# A nanobody against an aldo/keto reductase

How does a binder grip a surface where greasy side chains lie among charges and exposed backbone? Covering nonpolar groups is favorable, but any polar group buried with them gives up its water and needs a new partner. This site, on an aldo/keto reductase from the Terrabacteria group, poses that problem to a nanobody. No binding was measured; all structures and outcomes here are computed predictions.

Target: MKSGIAREDVFLVSKVWIQDAGYDRTIRSFEKTLENLQTDYLDLYLIHMPYGDYYGSWRAMEKLYRDGRIKAIGVCNFEADRLVDLILSHEVMPAVNQIEIHPFCQQKELRKVMEMYDIRMTAWAPFVEGRSGIFQNDTLAAIGSAYNKTPAQVILRWLIQEGIAVIPKSVHRERIEENFMVDDFQLADAEMEKIRDMDTRDTMILAIRSLDEVYRLHEIRFEQ

Starting nanobody: QVQLQESGGGLVQAGGSLRLSCAASGTIFFLSVLGWYRQAPGKERELVASILSQGRTNYADSVKGRFTISRDNAKNTVYLQMNSLKPEDTAVYYCAVKEGRTKDPEGNYDYWGQGTQVTVSS

Predicted structure:
Amino acid sequence: MKSGIAREDVFLVSKVWIQDAGYDRTIRSFEKTLENLQTDYLDLYLIHMPYGDYYGSWRAMEKLYRDGRIKAIGVCNFEADRLVDLILSHEVMPAVNQIEIHPFCQQKELRKVMEMYDIRMTAWAPFVEGRSGIFQNDTLAAIGSAYNKTPAQVILRWLIQEGIAVIPKSVHRERIEENFMVDDFQLADAEMEKIRDMDTRDTMILAIRSLDEVYRLHEIRFEQ
Amino acid sequence: QVQLQESGGGLVQAGGSLRLSCAASGTIFFLSVLGWYRQAPGKERELVASILSQGRTNYADSVKGRFTISRDNAKNTVYLQMNSLKPEDTAVYYCAVKEGRTKDPEGNYDYWGQGTQVTVSS
Repeated sequence: MKSGIAREDVFLVSKVWIQDAGYDRTIRSFEKTLENLQTDYLDLYLIHMPYGDYYGSWRAMEKLYRDGRIKAIGVCNFEADRLVDLILSHEVMPAVNQIEIHPFCQQKELRKVMEMYDIRMTAWAPFVEGRSGIFQNDTLAAIGSAYNKTPAQVILRWLIQEGIAVIPKSVHRERIEENFMVDDFQLADAEMEKIRDMDTRDTMILAIRSLDEVYRLHEIRFEQ
Repeated sequence: QVQLQESGGGLVQAGGSLRLSCAASGTIFFLSVLGWYRQAPGKERELVASILSQGRTNYADSVKGRFTISRDNAKNTVYLQMNSLKPEDTAVYYCAVKEGRTKDPEGNYDYWGQGTQVTVSS
């Protein structure tokens, strides 16, 4: 923890895991999170996975949001059907949906739905966790060489130009772009299109609808 | 507490340009919907331009093609570039921020600036 940083200068994000889904369980997990972080409020609180009693979790989060305990509420890993059902069933709109996005999985159809509702699309695993040869990809390397930039920098610039947010977890948000040196160039339309053509239309890390994944994720426990 | 500070207004001849800026503090800016409104003497405040959190823009018909709204999330600042200004663009221009996340997205901005005067002479 950095000494001397004011609370209002820190953007705190947390998520409620499957084990704590449900109205009362979410409230207890939230209060424990505040104790552990030594704060009275969160900036952003997210449903981590669309499993378990996540409608109960959402209702708890709506209450906490209306009470000023959470500044924004959202979800992770919601596909379009679940996202729209959540929206139609509740009063408060999610501010974000954090999903697997990288050049090989671009979520184009989900993006259209989220744009309709002005729900901010945010990425996890933008570098495919280093897999699938992403840092050695010929298309990204060729684009980057024209700007003297790495494939990672090209991916980050692509996300910025697609309007896909990078949410800081526990650091100052405005420093992320400066720390990766991606503000000094802009990809051309033709280059953006080449990256769009890399989309396989499938996830590579999290297969949210597979039975194996449902069993695996329900076995994971996080200590509070 | 949310605070909005407009700047960039002034006197300009018809056909000229101005750029308005609005710096925001106390809000989660990248999740906010931002708008520019204007109010001419004796008239109701009207929407000029808006920009959604994901970047989609909307413009009043009277300013399409002449005005451009943009946002810089790193600086928590929204801009209105006004080109080809006409005397009828004369008004006080207000910056507005919507933070609310209810299903009623229309017309209910939560926070407003003090306004900046734009005067376009013929």

Numbering runs sequentially along each chain, not by an antibody scheme. At the outset, the binder's CDR1 loop lies against the target's F11, A95 and V96, CDR2 meets its E115 and D118, and CDR3 reaches the backbone around its M93. Mutations are always in the binder. Each candidate is built from and compared with the incumbent, the best design so far.

## L52I, Q54R, G55V and K103R

According to the prediction, L52I, Q54R, G55V and K103R make the binder far worse at holding the target. In the incumbent, L52 and Q54 rest against the target's D118, G55 has no steady partner, and K103 hydrogen-bonds to the target's backbone at I87 and H90. The candidate cannot be placed reliably, so the cause stays open.

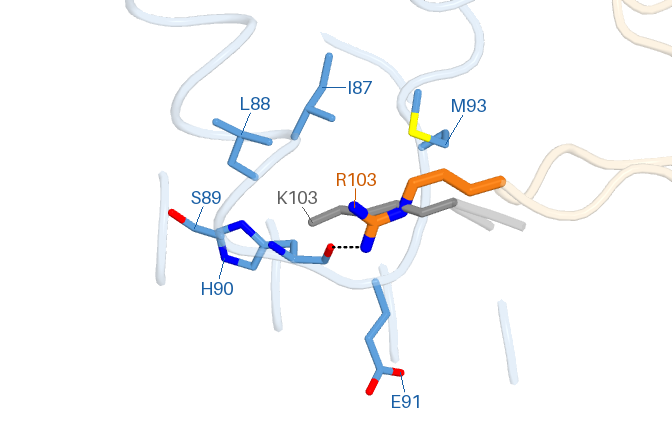
K103R near the target's I87, H90 and E91, with the old side chain gray, the new one orange and target residues blue. Throughout, dashed lines are the polar contacts of just the one model drawn; the text counts only contacts that most of the models share.

## L31F and R56V

Predicted binding is greatly diminished by L31F with R56V, and no dependable complex emerges. The incumbent's L31 sits against the target's A95, V96 and R120, while R56 hydrogen-bonds to the backbone of target E115. A phenyl ring may crowd the first spot, and a valine side chain cannot make that bond.

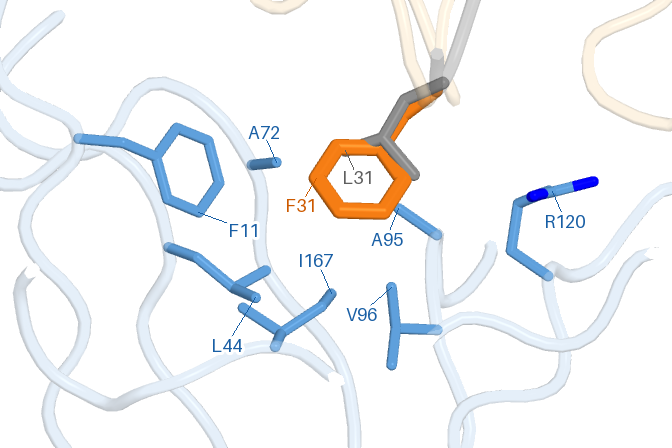
L31F with the target's A95, V96 and R120.

## I28W and R56Y

The variant with I28W and R56Y shows a predicted affinity loss. Tryptophan leaves the target's K71 but spreads over D9, V10, F11, R173 and I176 and hydrogen-bonds to D43. Y56 bonds to target E115, though no longer through that residue's backbone, and the binder's L31 loses target A95. Broader contact need not mean a better fit.

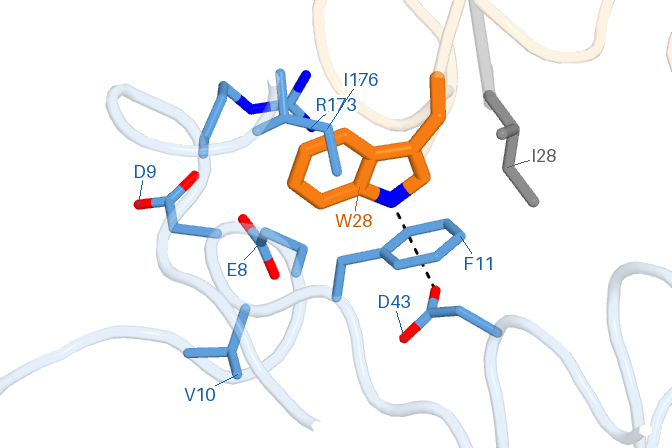
I28W among the target's D9, F11, D43 and R173.

## I28L and V33T

I28L with V33T seems to help predicted binding, and this candidate becomes the incumbent. Leucine keeps isoleucine's partners, the target's F11 and K71, and position 33 still only grazes target D118. The neighboring T27 now meets the target's D9 and F11 and hydrogen-bonds to D43, although L31 loses target A95. Moving the side-chain branch at 28 may let CDR1 settle differently.

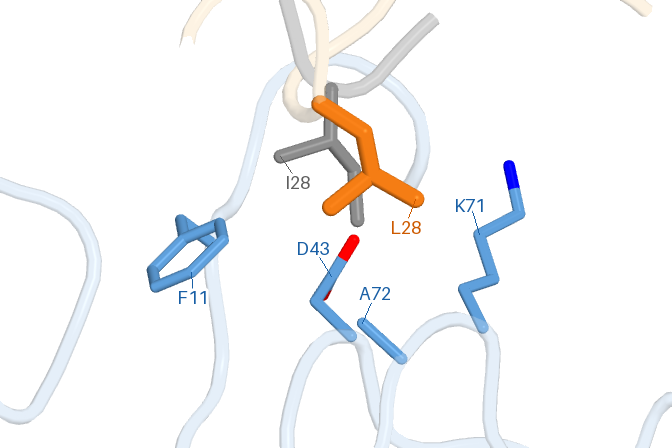
I28L beside the target's F11 and K71.

## L52K and R101Y

With L52K and R101Y, the modelled hold on the target loosens sharply. K52 touches target D118, as leucine did, without forming a salt bridge. Y101 stays against the target's M93 and A95 but loses the hydrogen bonds to its Y65 and D118 backbone, and K103 lets go of target E91. Tyrosine probably cannot replace arginine's long, multi-pronged hydrogen-bond donor.

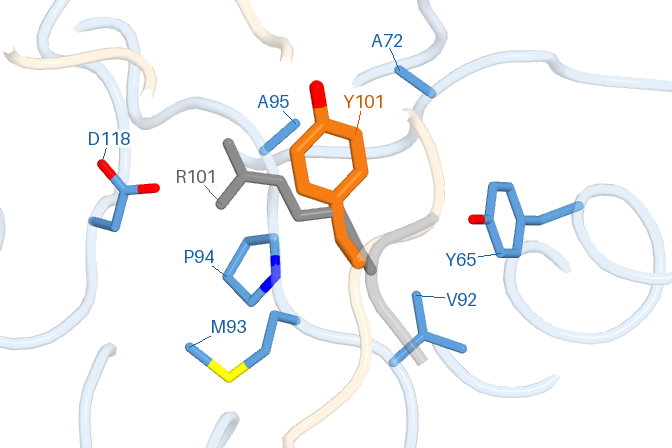
R101Y near the target's Y65, M93 and D118.

## T27V, Q54V, D104G and P105L

Once T27V, Q54V, D104G and P105L are introduced, the nanobody becomes a tighter predicted binder and the new incumbent. V54 gives up glutamine's hydrogen bond to the backbone of target I119, but adds contact with D118 and keeps its own backbone bond there. V27 loses threonine's contacts, and CDR3 positions 104 and 105 have no steady partners before or after. Elsewhere, L31 regains target A95 and R101 adds a bond to the backbone of target M93. The benefit may be indirect, and no single mutation can claim it.

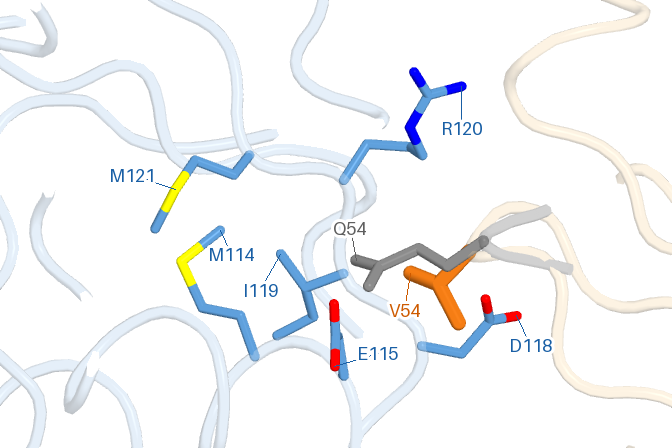
Q54V against the target's E115, D118, I119 and R120.

## L31M and G100H

In the prediction, L31M and G100H leave the binder about as good at holding the target, so the incumbent stays. Methionine keeps the target's A95 and trades V96 and R120 for L44 and A72, suggesting some latitude for a flexible nonpolar chain. Histidine, like glycine, only brushes target Y65.

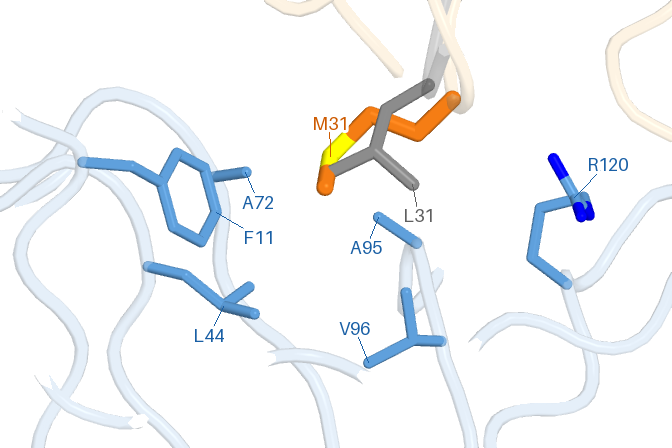
L31M among the target's L44, A72, A95 and V96.

## L28P, L31T, L52Y and K103G

The combination of L28P, L31T, L52Y and K103G greatly diminishes predicted binding and yields no trustworthy placement. Proline constrains the CDR1 backbone by the target's F11, threonine brings a hydroxyl toward its A95 and V96, and tyrosine adds bulk by its D118. Glycine removes the amine that bonds to the target's I87 and H90 backbone. Several of these could contribute.

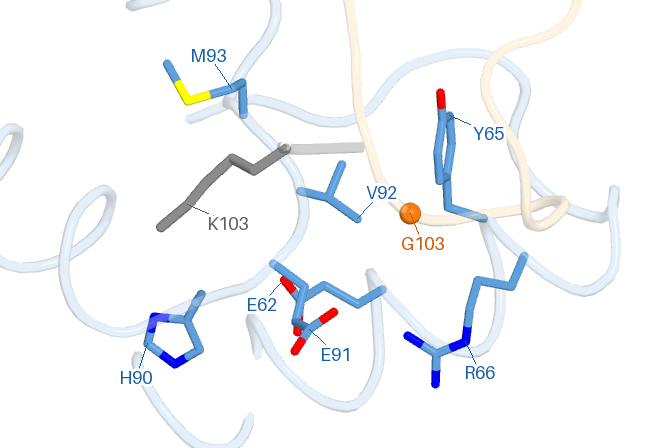
K103G near the target's H90, E91 and M93, with the variant laid onto the incumbent's pose.

## L28Y, S53A, R56F and R101S

For L28Y, S53A, R56F and R101S, the prediction is a large affinity loss, with no settled binding geometry. Position 28 grows, S53 loses its hydroxyl, and both arginines go. The incumbent's R101 forms a salt bridge with target D118 and bonds to the target's backbone at M93, P94 and D118, a network that serine is probably too short to span.

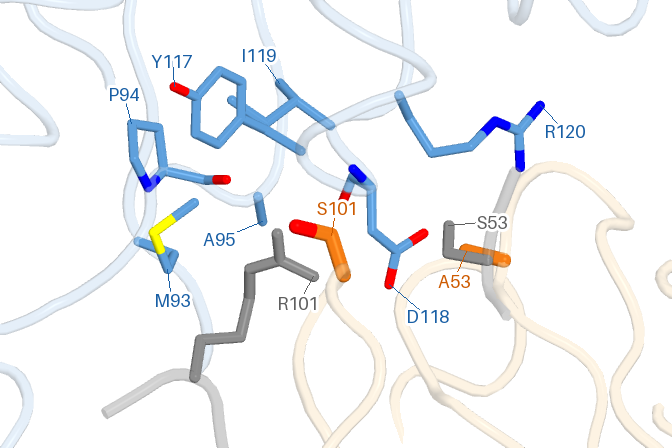
R101S and S53A near the target's M93, P94 and D118, with the variant superimposed on the incumbent's pose.

## F30I and R101Y

F30I with R101Y seems to hurt predicted binding badly. Isoleucine touches target R120 but loses the ring's contacts with F11, I167 and R173. Y101 keeps its own backbone bonds to the target's Y65 and M93, yet forfeits arginine's side-chain bonds and the D118 salt bridge. A new salt bridge from binder E99 to target K71 evidently does not compensate.

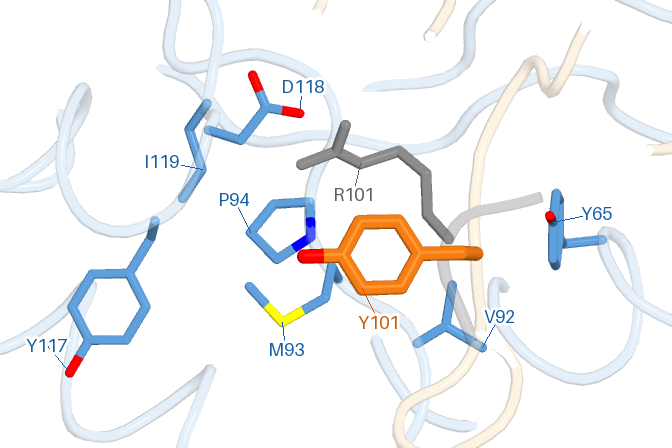
R101Y with the target's Y65, M93, P94 and D118.

## G26T and L31I

With G26T and L31I, the modelled hold tightens, and this candidate takes over as incumbent. Position 26 goes from skimming target K71 to having no steady contact. I31 keeps the target's A95 and R120 but drops V96. V27 now rests on the target's D9 and F11, while S53 and V54 leave its R120. Both new residues branch close to the backbone, which may favor a CDR1 shape that suits this surface.

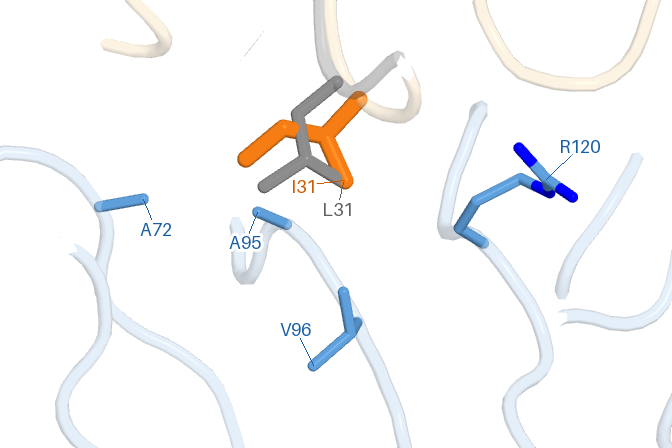
L31I beside the target's A95, V96 and R120.

## S53Y, V54R, R101K and K103L

Once S53Y, V54R, R101K and K103L are introduced, the nanobody is a much weaker predicted binder, with no reliable pose. Larger residues replace S53 and V54 around target D118, and leucine cannot make K103's side-chain hydrogen bonds. Lysine at 101 keeps the charge but lacks arginine's broad guanidinium group. The individual effects cannot be separated.

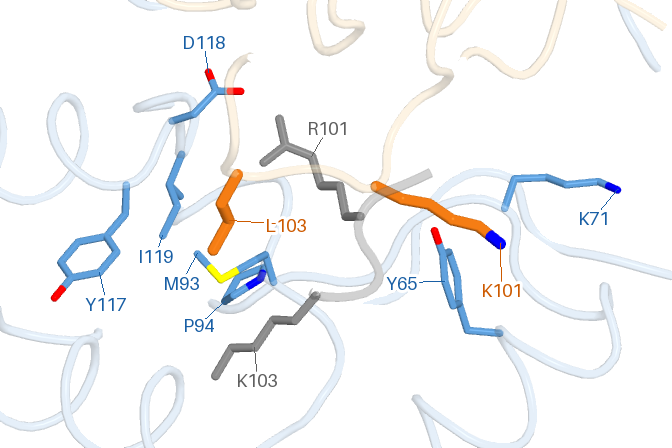
R101K and K103L with the target's Y65, M93 and D118, the variant overlaid on the incumbent's pose.

## V54A and K103R

According to the prediction, V54A and K103R make the binder worse at holding the target. Alanine loses valine's contact with target E115 and the backbone bond to D118, which it now hardly reaches. R103 preserves the bonds to the target's I87, H90 and E91, though it no longer packs against I87. The contacts point more toward the smaller residue at 54, but that is an inference.

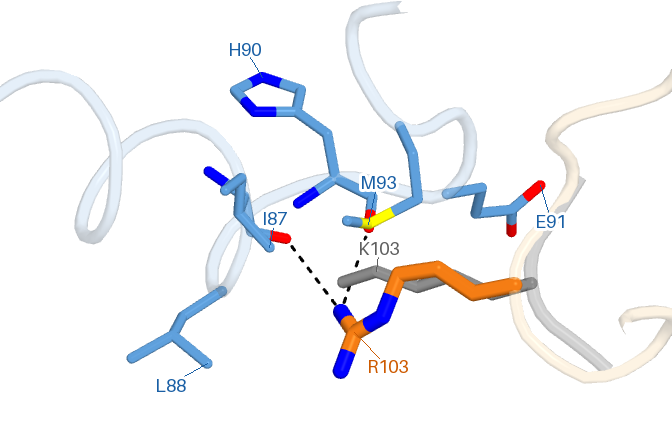
K103R with the target's I87, H90, E91 and M93.

## V27Y, F30Q, S53N and R56K

Computed binding is strongly diminished by V27Y, F30Q, S53N and R56K. Y27 adds contact with the target's E8, N53 bonds to its A95 and D118 backbone, and K56 preserves the bond to its E115. Glutamine at 30, however, abandons the target's F11 and I167, and I31 slips off target A95. Extra polar bonds apparently do not repay the lost nonpolar cover.

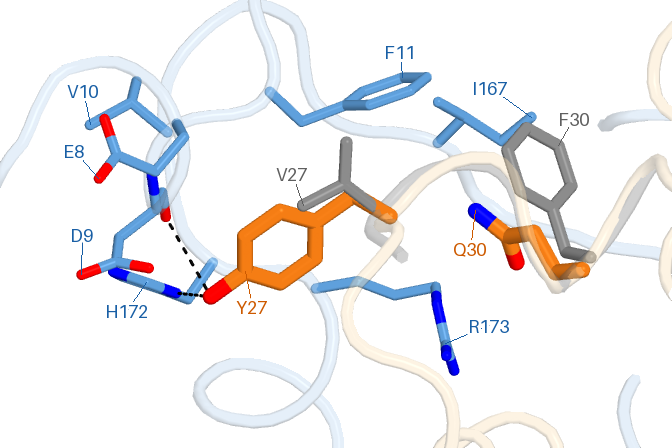
V27Y and F30Q near the target's E8, D9, F11 and I167.

## V54R and R56L

The variant with V54R and R56L shows a large predicted affinity loss. L56 has no steady partner, while R54 takes over the bond to the backbone of target E115 and forms a salt bridge with D118. Yet the backbones of binder residues 53 and 54 both lose their bonds to target D118. Pairing charges may be a poor trade if it unseats the loop.

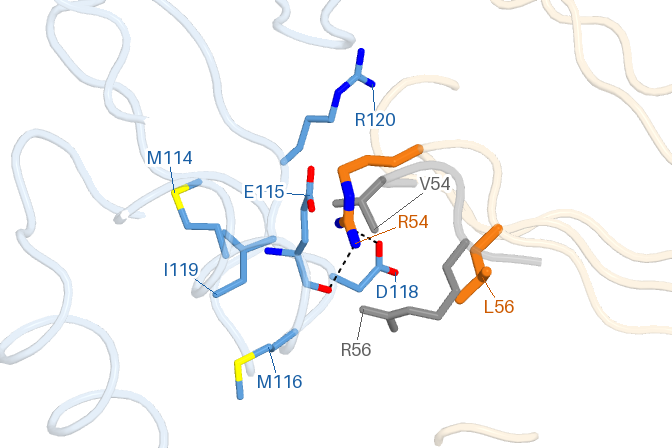
V54R and R56L beside the target's E115 and D118.

## F30Y, S53E, R56L and G100S

The set F30Y, S53E, R56L and G100S seems to hurt predicted binding severely, leaving the complex undefined. Glutamate would bring a negative charge to where S53 bonds with the acidic target D118, and leucine cannot keep R56's bond to target E115. The hydroxyls added at 30, by the target's F11 and I167, and at 100, near its Y65, have unknown effects.

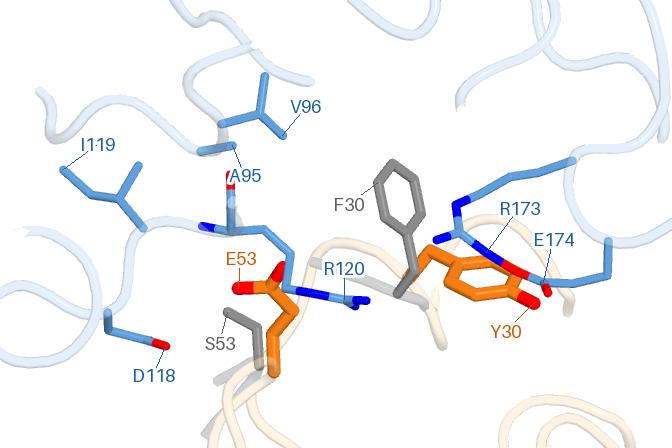
F30Y and S53E near the target's V96, D118 and R120, with the variant laid onto the incumbent's pose.

## V27L, F30W, L52Y and S53T

With V27L, F30W, L52Y and S53T, the modelled hold is essentially unchanged, and the incumbent stays. L27 adds the target's V10, while W30 keeps its F11 and I167 and extends to V96, T122, A165 and R173. Y52 still touches target D118; T53 keeps the backbone bond there but loses serine's side-chain bond. The changes may be individually neutral or may offset one another.

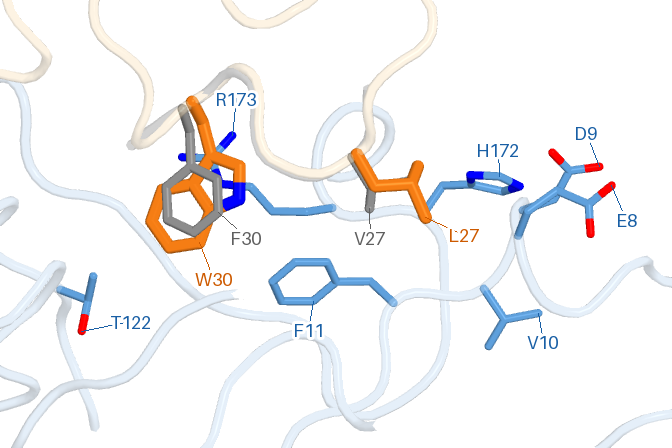
F30W and V27L with the target's D9, V10, F11 and R173.

## The final design

The best design carries G26T, T27V, I28L, L31I, V33T, Q54V, D104G and P105L. It is predicted to bind far better than the start, with a confidently modelled interface.

Final nanobody: QVQLQESGGGLVQAGGSLRLSCAASTVLFFISTLGWYRQAPGKERELVASILSVGRTNYADSVKGRFTISRDNAKNTVYLQMNSLKPEDTAVYYCAVKEGRTKGLEGNYDYWGQGTQVTVSS

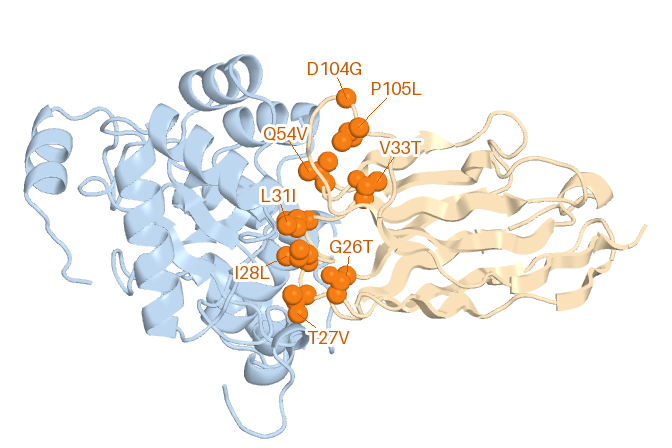
The whole final complex, with the target pale blue, the binder pale orange and side chains that differ from the start as orange spheres.

## What this target wants

The predictions favor nonpolar cover from CDR1: valine at 27 and leucine at 28 over the target's F11, phenylalanine at 30 against its F11 and I167, and isoleucine at 31 by its A95. Tryptophan at 30 and methionine at 31 appear tolerated.

In CDR2, they favor a small hydroxyl residue at 53 and valine at 54, keeping backbone bonds to target D118, with R56 reaching the backbone of target E115. In CDR3, they favor R101, linking the target's M93 region to D118, and K103, bonding to its I87 and H90 backbone.

Every mutation was tested in company, so the warnings are inferences. The predictions disfavor replacing R56, R101 or K103, removing the ring at 30, and placing aromatics at 28, glutamate at 53, or arginine or alanine at 54. Above all, they discourage trading established backbone bonds and nonpolar cover for additional contacts elsewhere.